Side-chain changes in a nanobody designed against a DUF192 protein

The target was a DUF192 domain-containing protein from Burkholderiales, possibly represented by only one domain.

Target sequence: MTYIKPMTHAYRPFARRTAVAWLAGLVLSLALPAGAQDRAQRLPAVELRAGFHLIRAKVARTPEQRAIGLMHRKELGANDGMLFVFEQPATQCFWMKNTLIPLSIAFLDDQGRVVNIADMQPQSLDSHCSARPVRFALEMNQGWFARRGIEPGFKLDGPPFAPAR

Starting nanobody sequence: QVQLVESGGGLVQAGGSLRLSCAASGITFSIRSMGWYRQAPGKERELVAGISRSGGSTYYADSVKGRFTISRDNAKNTVYLQMNSLKPEDTAVYYCAALVSSDDFKTYWGQGTQVTVSS

This is the structural model for those sequences.
Amino acid sequence: MTYIKPMTHAYRPFARRTAVAWLAGLVLSLALPAGAQDRAQRLPAVELRAGFHLIRAKVARTPEQRAIGLMHRKELGANDGMLFVFEQPATQCFWMKNTLIPLSIAFLDDQGRVVNIADMQPQSLDSHCSARPVRFALEMNQGWFARRGIEPGFKLDGPPFAPAR
Amino acid sequence: QVQLVESGGGLVQAGGSLRLSCAASGITFSIRSMGWYRQAPGKERELVAGISRSGGSTYYADSVKGRFTISRDNAKNTVYLQMNSLKPEDTAVYYCAALVSSDDFKTYWGQGTQVTVSS
């Protein structure tokens, strides 16, 4: 299944079979999740660096963590973000259905180099995909990358991008 | 063990100047890019200026460009921020940081020094 960025508390229309089975059979089987749908998940954070700019990124690694994502957020700190981590490289696609704040997404290769960047409108059903297979996607407030001159080819630093030994 | 110690803050009239210093110990200073950050009450901490490990590349936030100058002395393990033409909007706690790099992913922070610019 091609991953679509988890939106705050809503289903994706294109994956009606997958979304229904996934959401109906498993995720929504939590007997008390009405309150859980309104709570931000606790995720480990990592510090990333883009040149001299520091980023505090929550890390979403598991399918459940990626599905919850930035749910219930009405704001994001100026240098806060979310790093989505996938086990295998693939074309990764995201949309903004039920996401309330404008975001930019940077797709990153294994070394933390920017492959492509997209600006994403709140509540849009448009898909934004990586230009080639990637294992990482980083979401920041919209315009965060452009205002800092961060473009495709720019290399971010941080623990997730360390060379394998 | 790792210490970054800022000095040079204080109260100054608008239009005045201050020079901040940050002395580092317990790290290999010469392999670290350094930054100055500031945090005003009720605001998030923001990057003010950065300098590469060699000093060959610098960065300035738009709000301070032309007024502030970052420099470093690797022999003294010290980074500086010369702040000229200070404005009330520059009032903040200023923090020195030894930035994360591809060789070492930990950022170290100083305790901060208060800069207050009066009208």
């Amino acid at each position: 299944m091609t991953y679509i960025k988890p939106m705050t508390h809503a289903y994706r229309p294109f994956a009606r079979r997958t979304a229904v089975a996934w959401l109906a059979g498993l995720v929504l089987s939590l007997a008390l999740p009405a309150g859980a749908q309104d709570r931000a998940q606790r995720l480990p954070a990592v510090e990333l660096r883009a040149g001299f700019h520091l980023i505090r990124a929550k890390v979403a690694r598991t399918p459940e963590q990626r599905a919850i994502g930035l749910m219930h957020r009405k704001e994001l700190g100026a240098n806060d973000g979310m790093l989505f981590v996938f086990e295998q490289p693939a074309t990764q696609c995201f949309w903004m259905k039920n996401t309330l704040i404008p975001l930019s997404i940077a797709f990153l290769d294994d070394q933390g180099r920017v492959v492509n960047i997209a600006d994403m409108q709140p509540q849009s059903l448009d898909s934004h995909c990586s230009a080639r297979p990637v294992r990482f996607a980083l979401e920041m407030n919209q315009g965060w990358f452009a205002r800092r001159g961060i473009e495709p080819g720019f290399k971010l630093d941080g623990p997730p991008f360390a060379p394998a030994r | 063990q790792v210490q970054l110690v800022e000095s040079g803050g204080g109260l100054v009239q608008a239009g005045g100047s201050l020079r901040l210093s940050c002395a580092a110990s317990g790290i290999t200073f010469s392999i670290r890019s350094m930054g100055w950050y500031r945090q005003a009450p009720g605001k998030e901490r923001e990057l003010v200026a950065g300098i590469s490990r060699s000093g060959g590349s610098t960065y300035y936030a738009d709000s301070v460009k032309g007024r502030f100058t970052i420099s470093r002395d690797n022999a003294k393990n010290t980074v500086y921020l010369q702040m000229n033409s200070l404005k009330p909007e520059d009032t903040a706690v200023y923090y020195c940081a030894a930035l994360v790099s591809s060789d070492d992913f930990k950022t170290y922070w100083g305790q901060g020094t208060q800069v207050t610019v009066s009208s």

The starting site centred on target Phe52 and nearby strand residues, including Glu47, Arg49, His53 and Leu54, and extended to loops around Ala78 and Pro159. Numbering ran sequentially along each chain, not by an antibody scheme. All structures and binding outcomes here are computed predictions, with no experimental measurements behind them.

1. The first design carried p.Gly50Arg in the binder's CDR2, where glycine had only grazed target Phe52. Its predicted interface was far worse than the starting one, and the change was dropped. No reliable pose emerged; a long, charged side chain probably did not fit beside the aromatic ring.

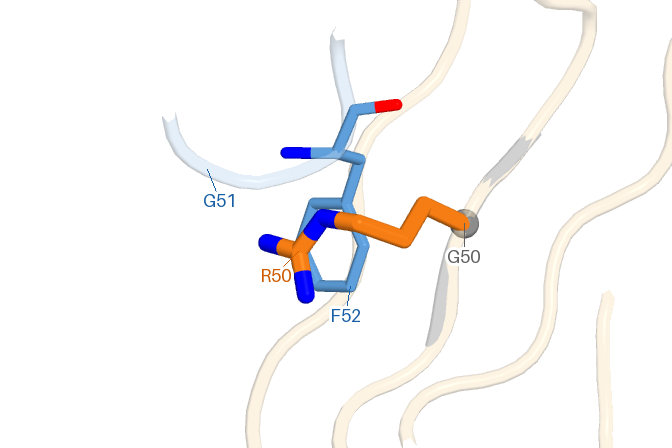
Binder p.Gly50Arg laid onto the earlier pose near target Gly51 and Phe52, with the old side chain gray, the new one orange and target residues blue. Only one of the repeated predictions is pictured each time, with dashes for its possible hydrogen bonds; only those that persist from model to model count as bonds in the text.

2. This design combined p.Gly50Ala with p.Val100Pro in CDR3. Gly50 had skimmed target Phe52, while Val100 had packed against target Arg49 and hydrogen-bonded to it through the backbone. After these changes, the binder likely bound far tighter, and both were kept. Ala50 packed on Phe52, and Pro100 retained the hydrogen bond and touched target Leu54. Binder Phe105 and Thr107 gained packing along the target strands, while framework Tyr37 and Leu47 lost contacts. A gap-filling methyl and a stiffer loop may have helped, but this design could not separate them.

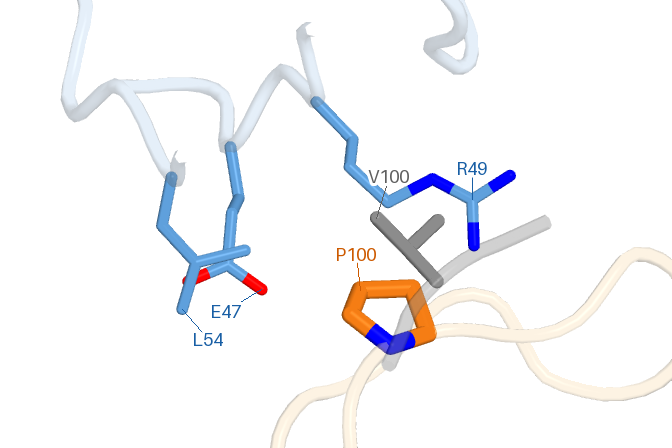
Binder p.Val100Pro with target Glu47, Arg49 and Leu54.

3. The change p.Phe105Trp replaced a CDR3 ring that had rested on target Leu48, Arg49, Asp157, Gly158 and Pro159. All told, the variant was predicted to bind more strongly, and it became the best design so far. Trp105 kept that packing and hydrogen-bonded to the backbone of target Glu47, while binder Leu99 gained contact with Arg49. The indole NH, a donor that phenylalanine lacks, plausibly explained the gain.

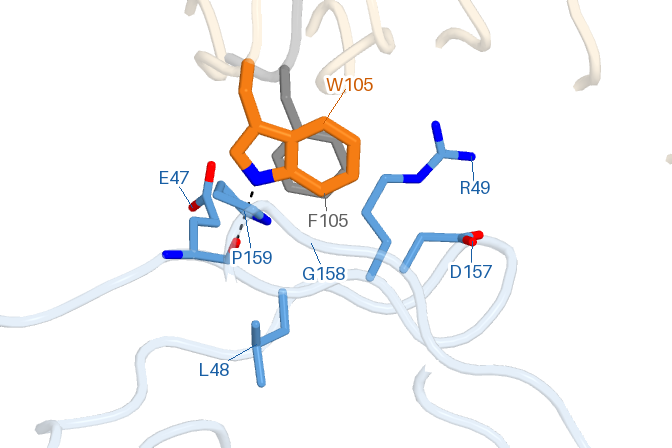
Binder p.Phe105Trp with target Glu47, Leu48, Arg49, Asp157, Gly158 and Pro159.

4. The reversion p.Pro100Val removed the proline that had packed on target Arg49 and Leu54 and hydrogen-bonded to Arg49. The modelled interface was far worse than that of the best design so far, so proline stayed. No dependable pose was found, although valine had allowed one at the start. In this background, proline's backbone restraint apparently mattered.

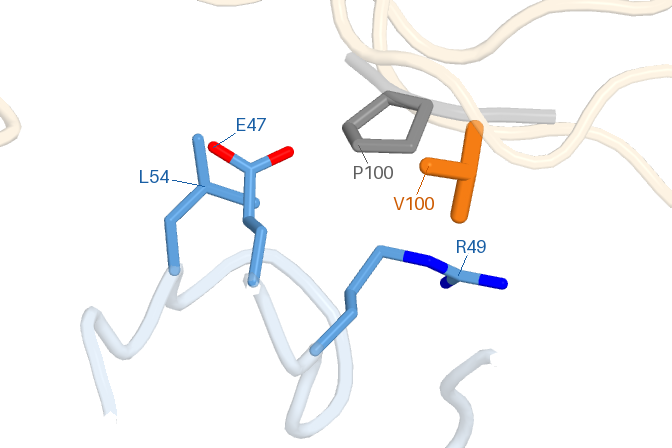
Binder p.Pro100Val with target Glu47, Arg49 and Leu54.

5. In CDR2, p.Thr58Ser trimmed a residue that had only brushed target Phe52. After the change, the binder likely bound about as before, and threonine was retained. Serine made equally marginal contact, suggesting that the lost methyl contributed little.

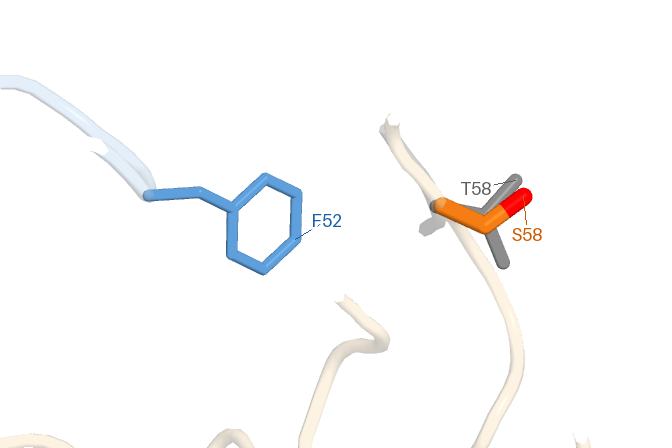
Binder p.Thr58Ser with target Phe52.

6. The neighbouring change p.Ser57Pro replaced a serine that had packed against target Phe52. Overall, the variant was predicted to bind much the same and was not adopted. Proline scarcely reached the ring, so that contact seemed dispensable.

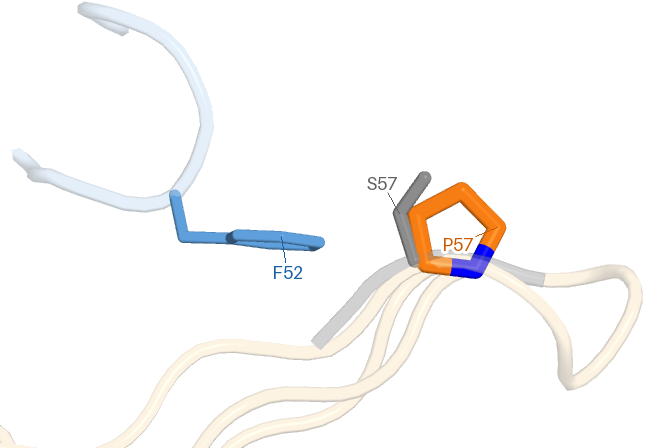
Binder p.Ser57Pro with target Phe52.

7. This design paired p.Ser33Trp in CDR1 with p.Thr107Ser in CDR3. Ser33 had touched target Phe52; Thr107 had hydrogen-bonded to target Glu47 and packed on Leu54. The computed interface was far worse than that of the best design so far, and neither change was kept. The pose was unresolved. Tryptophan may have crowded Phe52, or serine may have given up useful packing on Leu54.

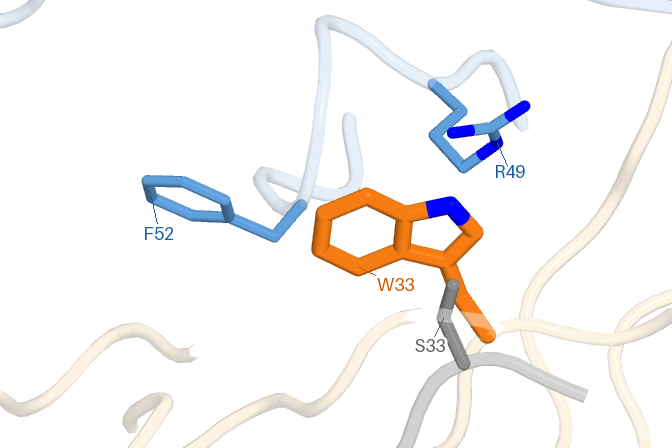
Binder p.Ser33Trp with target Arg49 and Phe52.

8. With p.Pro100Arg, a flexible, positive residue replaced the proline lying against target Arg49 and Leu54. After this change, the binder likely bound far more loosely, and it was discarded. There was no trustworthy pose. Repulsion from Arg49 was possible, but neutral valine had also fared badly, pointing to the loss of proline itself.

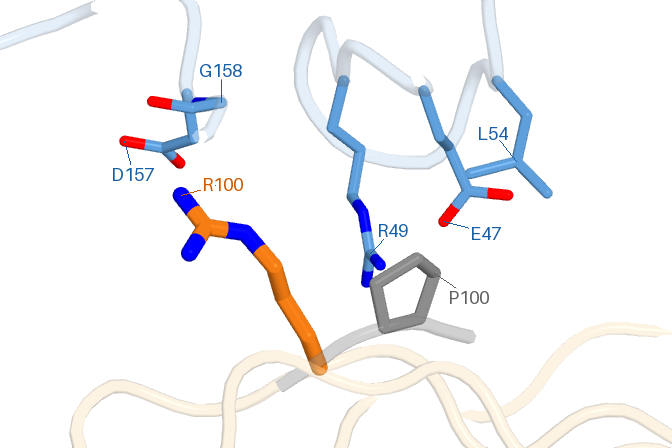
Binder p.Pro100Arg with target Glu47, Arg49, Leu54, Asp157 and Gly158.

9. The change p.Pro100Asp put a negative charge at the same position beside target Arg49 and Leu54. The variant was expected to bind far more weakly and was set aside. It too lacked a credible pose. Hydrophobic, positive and negative replacements had all done poorly, consistent with a need for proline's shape and rigidity.

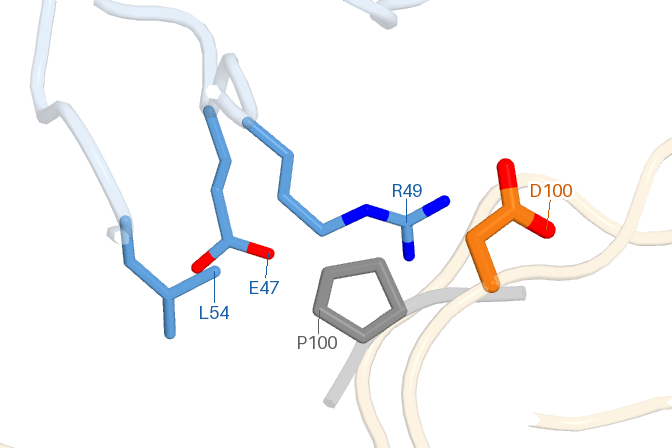
Binder p.Pro100Asp with target Glu47, Arg49 and Leu54.

10. Here p.Ser33Tyr accompanied p.Leu99Lys in CDR3. Ser33 had contacted target Phe52, and Leu99 had packed against target Arg49, Phe52 and Leu54. The predicted interface fell far below that of the best design so far, and both changes were dropped. No pose could be assigned with confidence. Tyrosine's bulk, or lysine's charge on a greasy patch near Arg49, could have been responsible.

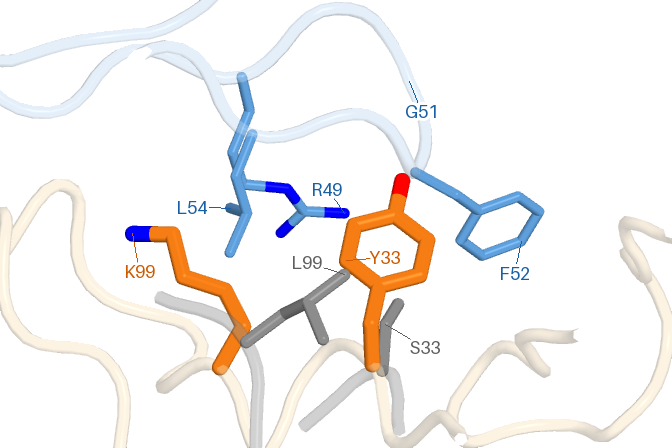
Binder p.Leu99Lys and p.Ser33Tyr laid onto the earlier pose near target Arg49, Gly51, Phe52 and Leu54.

11. The change p.Leu99Trp enlarged the side chain nestled among target Arg49, Phe52 and Leu54. Afterwards, the binder likely bound far more loosely, so leucine remained. The modelled pose differed, with Trp99 on target Ser127, His128 and Cys129. The indole was probably too large for the original space.

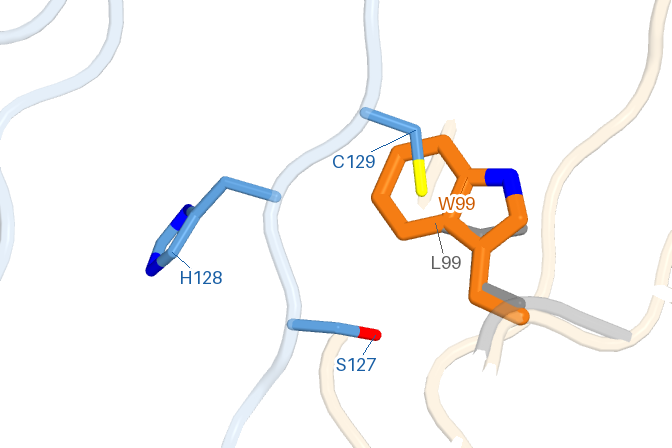
Binder p.Leu99Trp near target Ser127, His128 and Cys129, with the old binder laid onto the new pose.

12. This design joined p.Ser52Trp in CDR2 with p.Trp105His. Binder Ser52 had packed on target Phe52, while Trp105 had bridged the target's strand and Asp157–Pro159 loop and hydrogen-bonded to Glu47. Taken together, the changes were predicted to weaken binding greatly, and neither was retained. No reliable pose resulted. Crowding at Phe52 and histidine's smaller, more polar ring were both plausible causes.

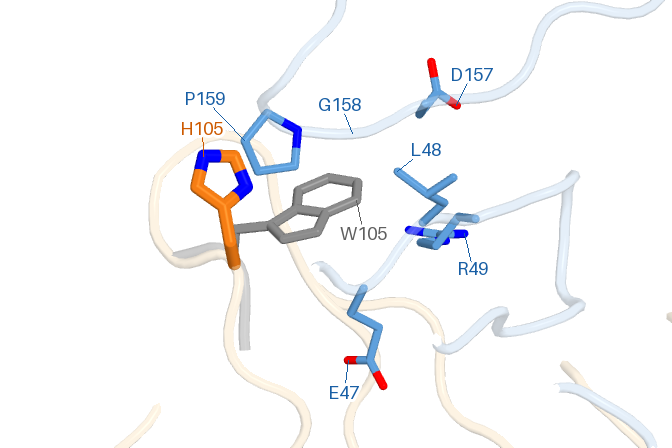
Binder p.Trp105His laid onto the earlier pose near target Glu47, Leu48, Arg49, Asp157, Gly158 and Pro159.

13. The CDR2 changes p.Ala50Ile and p.Tyr59Leu replaced two residues that had packed on target Phe52, with Tyr59 also touching His53. The modelled interface was far worse than that of the best design so far, and the pair was rejected. The pose remained uncertain. Isoleucine may have overfilled position 50, as arginine seemed to, but the lost tyrosine ring could also have mattered.

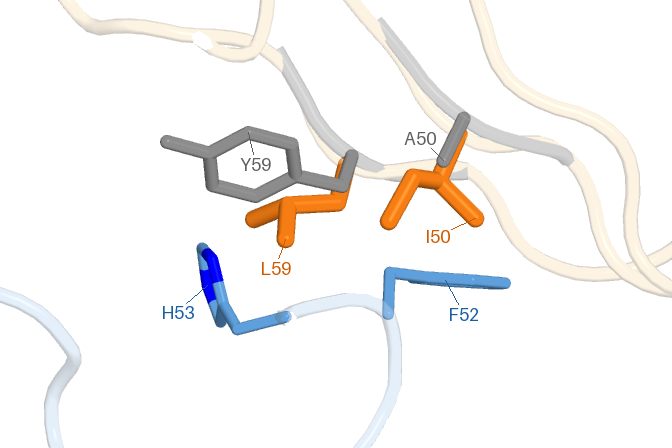
Binder p.Tyr59Leu and p.Ala50Ile laid onto the earlier pose near target Phe52 and His53.

14. This design combined p.Ser33Asp and p.Leu99Val. Ser33 had rested on target Phe52, and Leu99 on target Arg49, Phe52 and Leu54. After both changes, the binder likely bound about as before, and the pair was not adopted. Asp33 still touched Phe52 and formed a salt bridge with Arg49, whereas the shorter Val99 reached only Arg49. A gain and a loss may have cancelled.

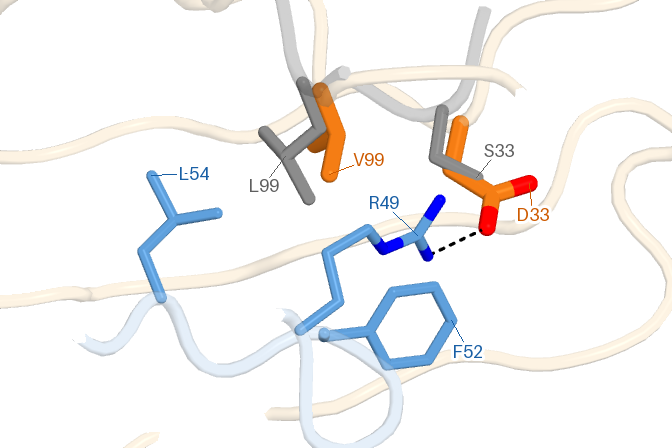
Binder p.Leu99Val and p.Ser33Asp with target Arg49, Phe52 and Leu54.

15. The change p.Ser33Asp alone replaced the serine beside target Phe52. All told, the variant was predicted to bind more strongly, and the change was kept. Asp33 packed on Phe52 and Arg49 and formed the salt bridge with Arg49, the likely source of the gain. Comparison with design 14 implied that shortening Leu99 had offset this benefit.

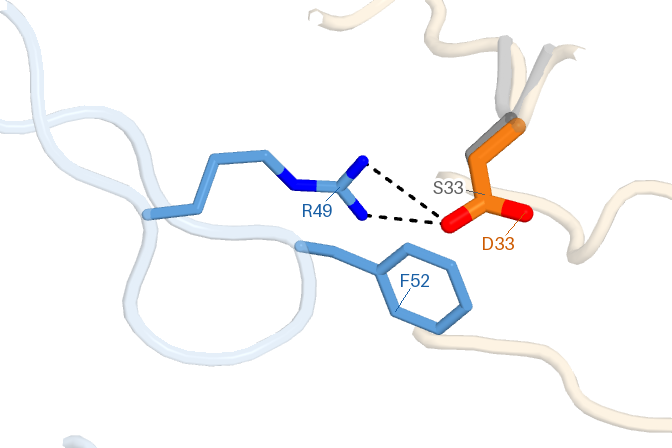
Binder p.Ser33Asp with target Arg49 and Phe52.

Design 15 was the best overall, carrying p.Ser33Asp, p.Gly50Ala, p.Val100Pro and p.Phe105Trp. Its interface was confidently modelled, and its predicted binding was far stronger than at the start.

Final nanobody sequence: QVQLVESGGGLVQAGGSLRLSCAASGITFSIRDMGWYRQAPGKERELVAAISRSGGSTYYADSVKGRFTISRDNAKNTVYLQMNSLKPEDTAVYYCAALPSSDDWKTYWGQGTQVTVSS

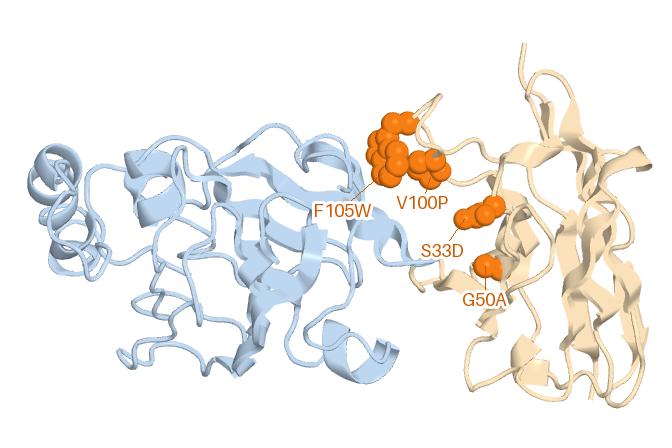
The final complex, with the target pale blue, the binder pale orange and side chains that differ from the start as orange spheres.

The predictions favored a binder that surrounded target Phe52 and engaged Arg49. Around Phe52, they favored compact residues at binder positions 33, 50 and 52, with Tyr59 alongside and a mid-sized hydrophobe, leucine, at 99. Arg49 was best served by a short acidic side chain at 33 and proline at 100. Tryptophan at 105 supplied broad packing and a donor for the target Glu47 backbone. Binder Thr107 also hydrogen-bonded to Glu47 and framework Glu44 to the target Ala78 backbone, though neither was tested alone. Positions 57 and 58 tolerated the changes tried. The predictions disfavored replacing Pro100, enlarging or shortening Leu99, and adding bulk around Phe52, although most evidence on that bulk came from paired changes.